# A nanobody interface on NinB

The surface of the NinB protein that this nanobody covers is mostly helical, with a short loop running between helices. It mixes aliphatic and aromatic side chains with charged and polar groups.

NinB target sequence: MKRWRITQDNLPNLIEKLSQLNFSKKWEVTITESKDKRSVDQNDRLWALYKSIGDHVGYTPDQVHDIMGYKFLRKQKVINNKTVEVVRSTTNLSIKEMTEYQENIELWAGQLGWSWNYDER

Starting nanobody (VHH) sequence: QVQLVETGGGLVQAGGSLRLSCAASGNIFGIYLMGWFRQAPGKQRELVAAILRNGNTNYADSVKGRFTISRDNTKGSVYLQMNSLKPEDTAVYYCAAASLLNDPGIFNYWGRGTQVTVSS

Predicted structure:
Amino acid sequence: MKRWRITQDNLPNLIEKLSQLNFSKKWEVTITESKDKRSVDQNDRLWALYKSIGDHVGYTPDQVHDIMGYKFLRKQKVINNKTVEVVRSTTNLSIKEMTEYQENIELWAGQLGWSWNYDER
Amino acid sequence: QVQLVETGGGLVQAGGSLRLSCAASGNIFGIYLMGWFRQAPGKQRELVAAILRNGNTNYADSVKGRFTISRDNTKGSVYLQMNSLKPEDTAVYYCAAASLLNDPGIFNYWGRGTQVTVSS
């Protein structure tokens, strides 16, 4: 079963995909308000998330780690009166920051058709 | 900066075949999706075929069974084998790519296009 997190930005893509269904078959769509997922330890959950996304798009968990960090964890820092951009380490995230980081990744990946319940059929 | 260059377009009789190639160069970090779009005069641009980095494919209904998309991740190339061509396939064909670093579900990089003309 695939899940798609619906956002205003990705709604047109979802509509297009639904319009391409073969209607000689019977289809069912379930729409529910998103809820927080229960989790294992935050770090273990993060690496499972990287692996799951990587399987979906064709990257290793380490490559996904690098990509997601560059995408969501960039921060400006002033060094010697110059502004530079650095990527924060995930080991330095608070519990709240780690939760937000994982939620941002999940929301973004859902727009690519990703979900935790990957169907290997 | 990613650059996409299409080759292989041309004129072909109905029932014939063509193979389009698209080479990606530059900073291809995070490219996970490549595909082919086409635009006929007076019509909107439409998706023809797309392929994920893991090899999964998606085709427009109008080309299923006739067109095959493939990719070579080591070369950064994507190919479209077009068989059993019809006059309705006449269009400018564009290579496109999407990156994990950009907005989701949006093709951010586009080639200049190559003309495919199928005569009766």
């Amino acid at each position: 079963m695939k899940r798609w997190r619906i956002t205003q930005d990705n709604l047109p893509n979802l509509i297009e995909k639904l319009s391409q269904l073969n209607f000689s078959k019977k289809w069912e769509v379930t729409i529910t308000e998103s809820k927080d997922k229960r989790s294992v330890d935050q770090n273990d959950r993060l690496w499972a998330l990287y692996k799951s996304i990587g399987d979906h798009v064709g990257y290793t968990p380490d490559q996904v780690h690098d990509i997601m960090g560059y995408k969501f964890l960039r921060k400006q820092k002033v060094i010697n009166n110059k502004t530079v951009e650095v990527v924060r380490s995930t080991t330095n995230l608070s519990i709240k920051e780690m939760t937000e980081y994982q939620e941002n990744i999940e929301l973004w990946a859902g727009q690519l058709g990703w979900s935790w319940n990957y169907d290997e059929r | 900066q990613v650059q996409l260059v299409e080759t292989g377009g041309g004129l072909v009789q109905a029932g014939g075949s063509l193979r389009l190639s698209c080479a990606a160069s530059g900073n291809i970090f995070g490219i996970y999706l490549m595909g082919w779009f086409r635009q006929a005069p007076g019509k909107q641009r439409e998706l023809v075929a797309a392929i994920l980095r893991n090899g999964n494919t998606n085709y427009a209904d109008s080309v299923k069974g006739r067109f095959t998309i493939s990719r070579d991740n080591t070369k950064g190339s994507v190919y479209l084998q077009m068989n059993s061509l019809k006059p309705e396939d006449t269009a400018v064909y564009y290579c496109a790519a999407a990156s994990l670093l950009n907005d989701p579900g949006i093709f951010n990089y586009w080639g200049r296009g190559t003309q495919v003309t199928v005569s009766s």

All structures and binding effects here come from computation, and none has been measured. Residues are numbered sequentially along each chain, without an antibody numbering scheme. Mutations are always in the binder, and each round is built on and compared with the working design, the best one so far.

## The three CDR loops

Round 1 makes I28Y in CDR1. Predicted binding by this variant resembles that of the starting design, which remains the working design. Neither can be placed on NinB with confidence, so there are no reliable contacts to compare.

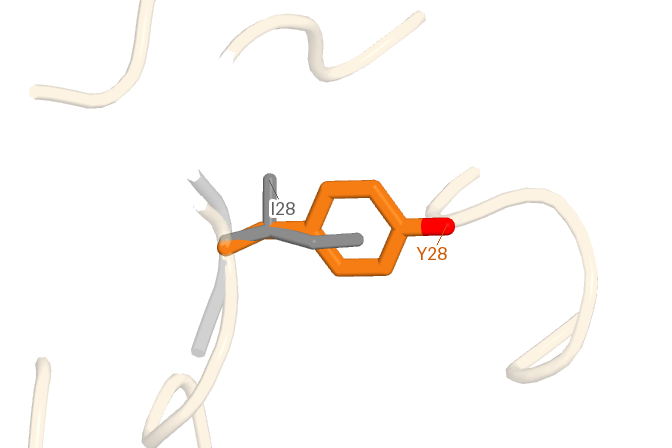
The I28Y site, with no target residue near enough to draw; close-ups show the old side chain in gray, the new one in orange and target residues in blue. The close-ups each come from a single predicted structure, whose polar contacts are dashed; the description keeps to bonds found in a majority of the models.

Round 2 tries G30I+R53Y, in CDR1 and CDR2. The modelled interface binds worse, and the pair is dropped. It removes a flexible glycine and a positive charge, but with the binding mode still uncertain, contacts cannot explain the loss.

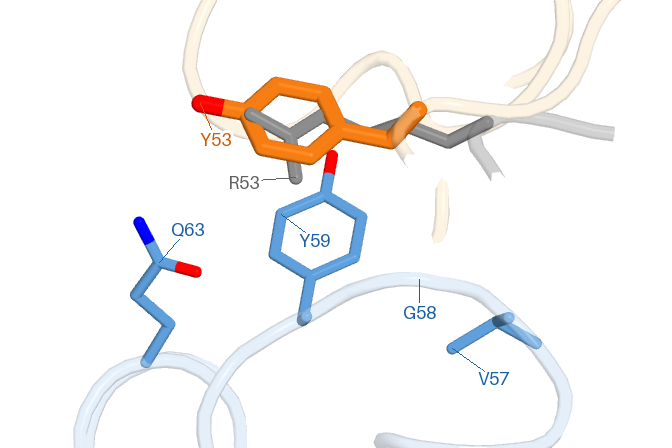
R53Y beside target V57, G58, Y59 and Q63.

Round 3 changes CDR2 and CDR3 with R53M+L100Q+P104W. In this binder, the combination reduces predicted binding and is discarded. Again no dependable pose emerges, and the three effects cannot be separated.

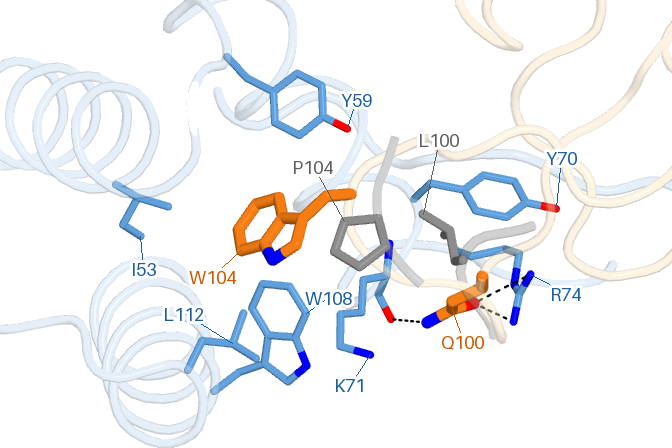
P104W and L100Q, with the old binder laid onto the new pose, among target residues including Y59, Y70, K71, W108 and L112.

Round 4 takes G30I alone. The change leaves computed affinity about where it was and is not kept. The placement remains unresolved, but the result suggests that the loss in round 2 comes from R53Y, alone or in combination with G30I.

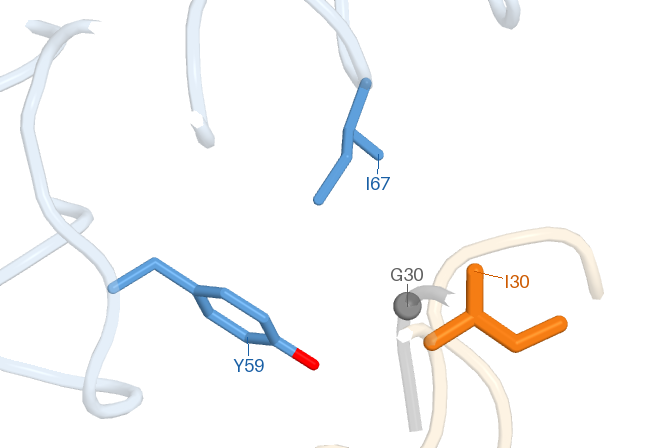
G30I near target Y59 and I67.

Round 5 makes Y32W in CDR1. Predicted binding by this variant far surpasses that of the working design. The nanobody now has a well-defined pose, in which W32 rests against target V57 and L112. An indole offers more nonpolar surface than a phenol, and it probably spans these two aliphatic side chains well enough to anchor the loop. Y32W is carried forward.

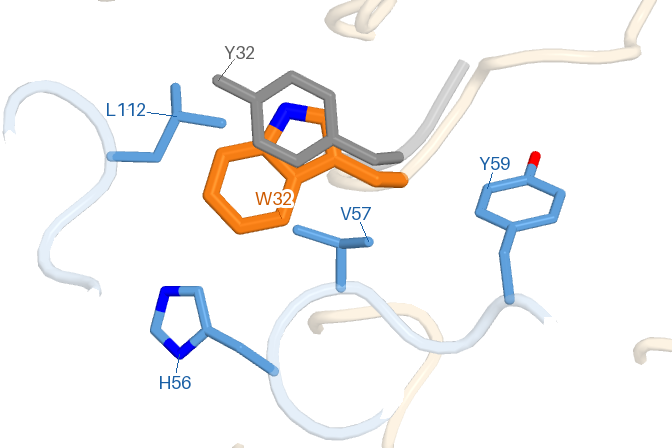
Y32W with target H56, V57, Y59 and L112.

## Around target Y59 and I67

Round 6 makes L101Y in CDR3. The interface is predicted to bind far worse, so the leucine stays. Binder L101 lies against target I67 and Y70, whereas the variant has no reliable placement. The longer, more rigid tyrosine may be hard to accommodate in this particular sequence background.

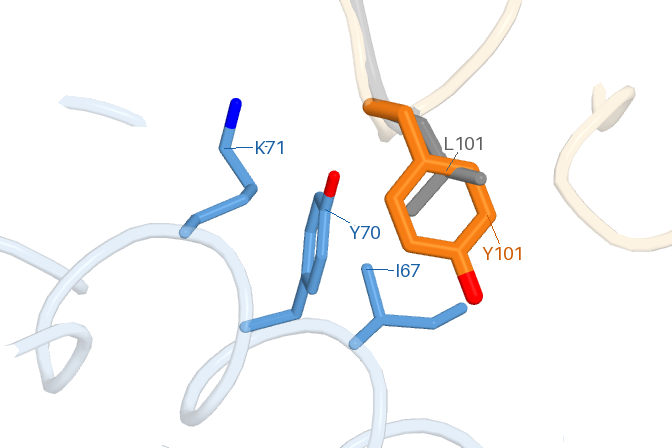
L101Y beside target I67, Y70 and K71.

Round 7 tries I28T+F29L in CDR1. The pair sharply reduces modelled binding and is dropped. In the working design, I28 only grazes target Y59, while F29 sits against target Y59, Q63 and I67. With both replaced, the pose becomes uncertain. Loss of the well-packed aromatic ring is the likelier cause, though neither mutation is tested alone.

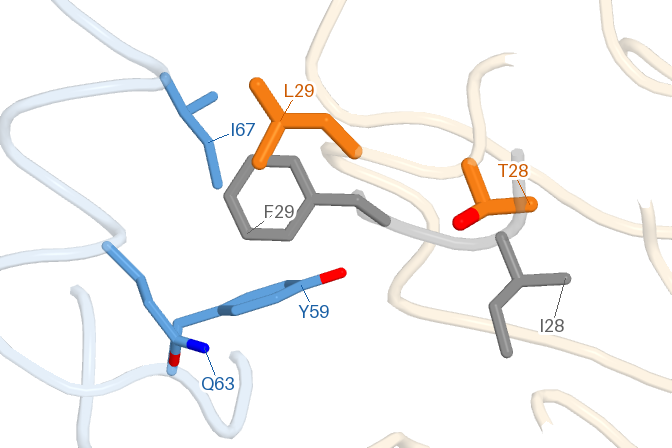
F29L and I28T with target Y59, Q63 and I67.

Round 8 takes R53Y alone, in CDR2. The change greatly decreases predicted affinity and is rejected. Binder R53 lies along target G58 and Y59 and hydrogen bonds to the G58 backbone, but the tyrosine variant has no clear binding mode. A long, flexible donor can probably reach this loop backbone in a way that a stiff ring cannot.

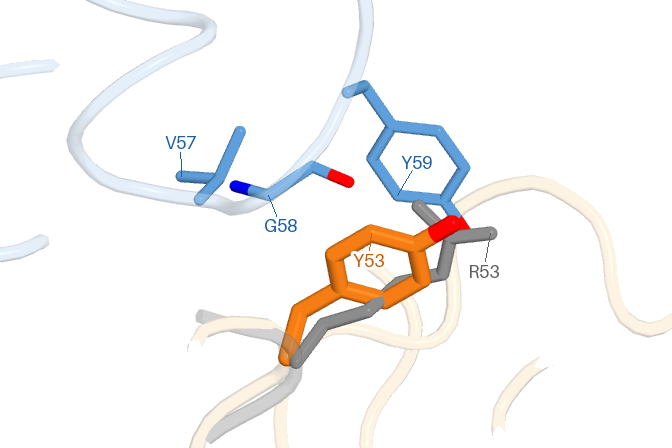
R53Y, with the variant laid onto the earlier design's pose, near target V57, G58 and Y59.

Round 9 combines F29N+N102S+P104F across CDR1 and CDR3. Computed binding trails far behind that of the working design, which stands. Beforehand, F29 covers its patch around target Y59, the N102 backbone hydrogen bonds to target K71, and P104 nestles against target W108, Q111 and L112. Afterwards, the nanobody cannot be positioned reliably. Putting a small polar amide at 29 or losing the compact, rigid proline could each be costly, but the effects are entangled.

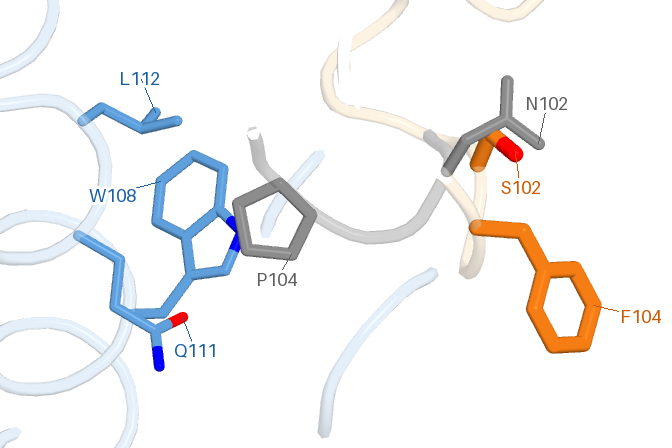
P104F and N102S, with the variant laid onto the earlier design's pose, near target W108, Q111 and L112.

## The patches at target H56 and Y70

Round 10 pairs a CDR2 mutation with one in CDR3, as L52K+L101Y. The modelled interface binds better, and both enter the working design. Binder K52 only brushes target H56, as the leucine did, and Y101 meets the same target residues as L101, namely I67 and Y70.

This variant differs from that of round 6 only by L52K, so the lysine makes the difference when tyrosine occupies 101. The contacts do not show why. A mutation that is harmful alone can evidently be part of a favorable pair.

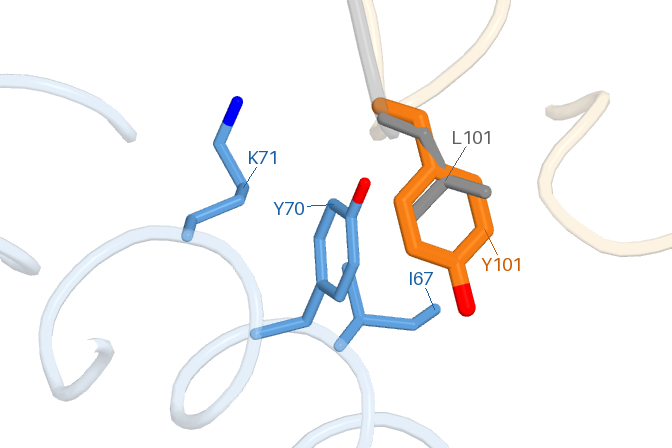
L101Y with target I67, Y70 and K71.

Round 11 changes all three loops with G30I+N54S+Y101L. Together they greatly reduce predicted binding, and none is kept. The backbone hydrogen bond from binder G30 to target Y59 gives way to a glancing contact, although the F29 backbone gains a bond to that tyrosine. Binder N54 hydrogen bonds to the backbone of target D55 and H56, whereas the shorter serine hardly reaches the stretch from D55 to G58. L101 keeps target Y70, loses I67 and adds a backbone hydrogen bond to target K71.

The weakened contacts at 30 and 54 are plausible causes. G30I is neutral in round 4, but that design has no settled pose to disturb.

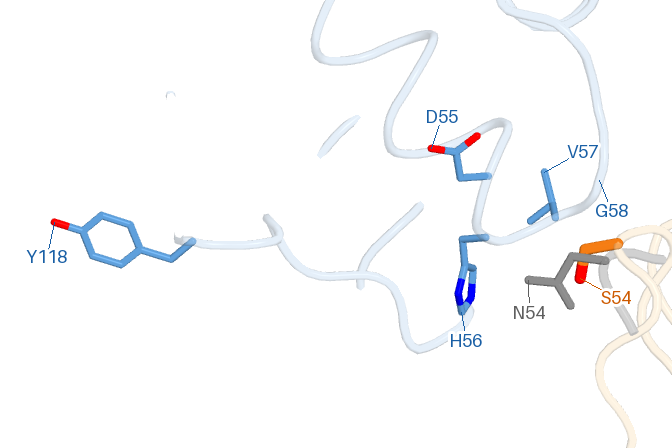
N54S among target D55, H56, V57, G58 and Y118.

Round 12 tries I31L+W32Y+Y101L, in CDR1 and CDR3. The changes steeply decrease expected affinity and are discarded. In the working design, the I31 backbone hydrogen bonds to target Y59, W32 covers target V57 and L112, and Y101 leans on target I67 and Y70. The variant has no trustworthy pose. Losing the tryptophan is the natural suspect given round 5, although the other mutations may contribute.

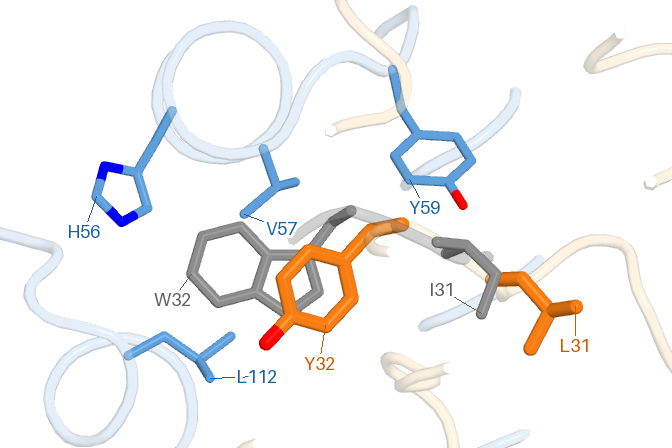
W32Y and I31L near target H56, V57, Y59 and L112.

Round 13 combines N54L+Y101L+G105K, in CDR2 and CDR3. Predicted binding surpasses that of the working design, and all three are carried forward. Binder position 54 trades its hydrogen bonds to the target backbone for leucine packing against target H56, V57 and G58. L101 retains the contacts with target I67 and Y70. K105 lies against target Q111 and L112, which the glycine scarcely reached. Elsewhere, binder F29 picks up target D66, and binder P104 loses target Q111.

Added packing from L54 and the long aliphatic stem of K105 may outweigh the lost hydrogen bonds, but no single mutation can be credited. Unlike the serine in round 11, leucine replaces the asparagine's bonds with a substantial contact of another kind.

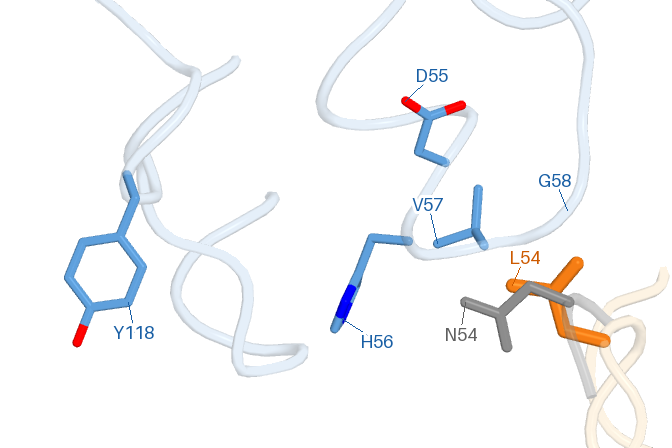
N54L among target D55, H56, V57, G58 and Y118.

## The surface from target V57 to Y59

Round 14 makes L100F in CDR3. The interface is computed to bind far worse, so the leucine is retained. Binder L100 sits among target V57, Y59, I67 and W108, with its backbone hydrogen bonded to target K71. With phenylalanine, the pose is no longer well defined. Both side chains are hydrophobic, so the likely problem is fit: a larger, flat ring may not suit the space a branched leucine fills.

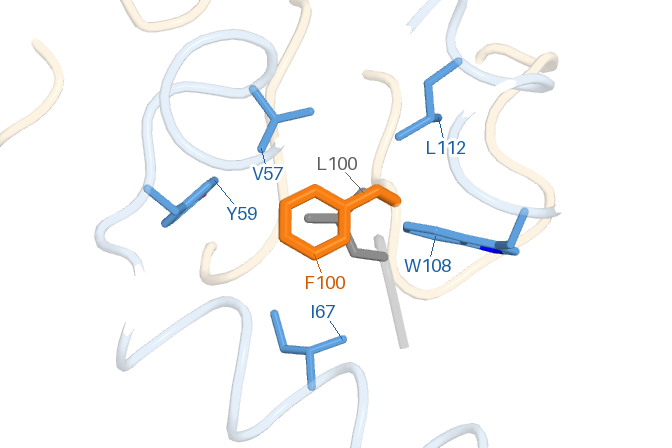
L100F with target V57, Y59, I67, W108 and L112.

Round 15 tries I31V+R53K, in CDR1 and CDR2. The pair does not appreciably alter predicted binding, and the working design is unchanged. V31 keeps the backbone hydrogen bond to target Y59, as one might expect of a main-chain interaction. K53, like the arginine, lies along target G58 and Y59 and bonds to the G58 backbone, which supports a role for a long, flexible donor. Binder F29 loses its contact with target D66 at no evident net cost.

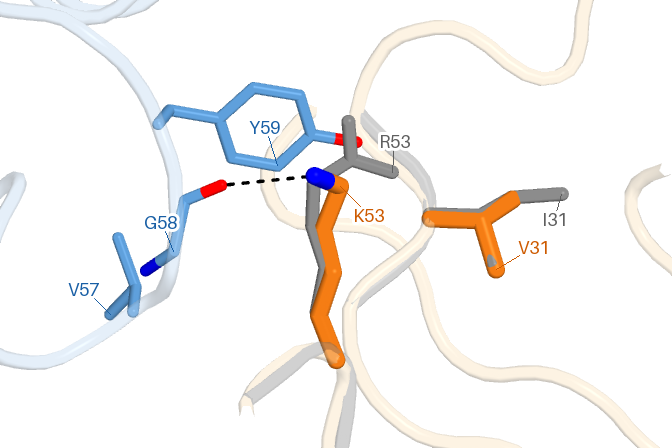
R53K and I31V beside target V57, G58 and Y59.

## The whole interface

The best design overall comes from round 13. It carries Y32W+L52K+N54L+G105K, with position 101 back at its original leucine. It is predicted to bind far better than the starting nanobody, and its interface is modelled with confidence.

Final nanobody sequence: QVQLVETGGGLVQAGGSLRLSCAASGNIFGIWLMGWFRQAPGKQRELVAAIKRLGNTNYADSVKGRFTISRDNTKGSVYLQMNSLKPEDTAVYYCAAASLLNDPKIFNYWGRGTQVTVSS

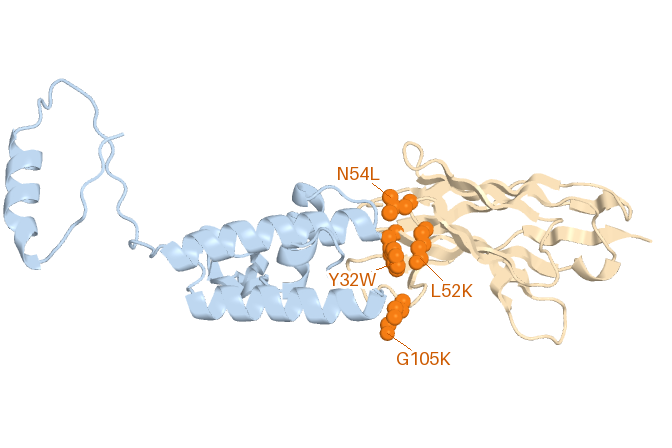
The final complex, with NinB in pale blue, the nanobody in pale orange and the side chains that differ from the start as orange spheres.

## What NinB wants from a binder

The predictions favor closely fitted hydrophobic side chains on the helical surface. The clearest cases are tryptophan at binder position 32, over target V57 and L112, and leucine at 100, among target V57, Y59, I67 and W108. Binder F29 and P104 extend this packing, although the evidence for them comes from combined mutations.

For the polar contacts, the models favor arginine or lysine at binder position 53 to reach the backbone of target G58. They also retain main-chain hydrogen bonds from binder 30 and 31 to target Y59, and from binder 100 and 102 to target K71. Binder L54, L101 and K105 are favored as a set, and tyrosine at 101 fares well only alongside K52.

The predictions argue against tyrosine at binder positions 32 or 53 and against phenylalanine at 100. With less certainty, they also disfavor a smaller side chain at 29, serine at 54 and a bulky aromatic ring at 104.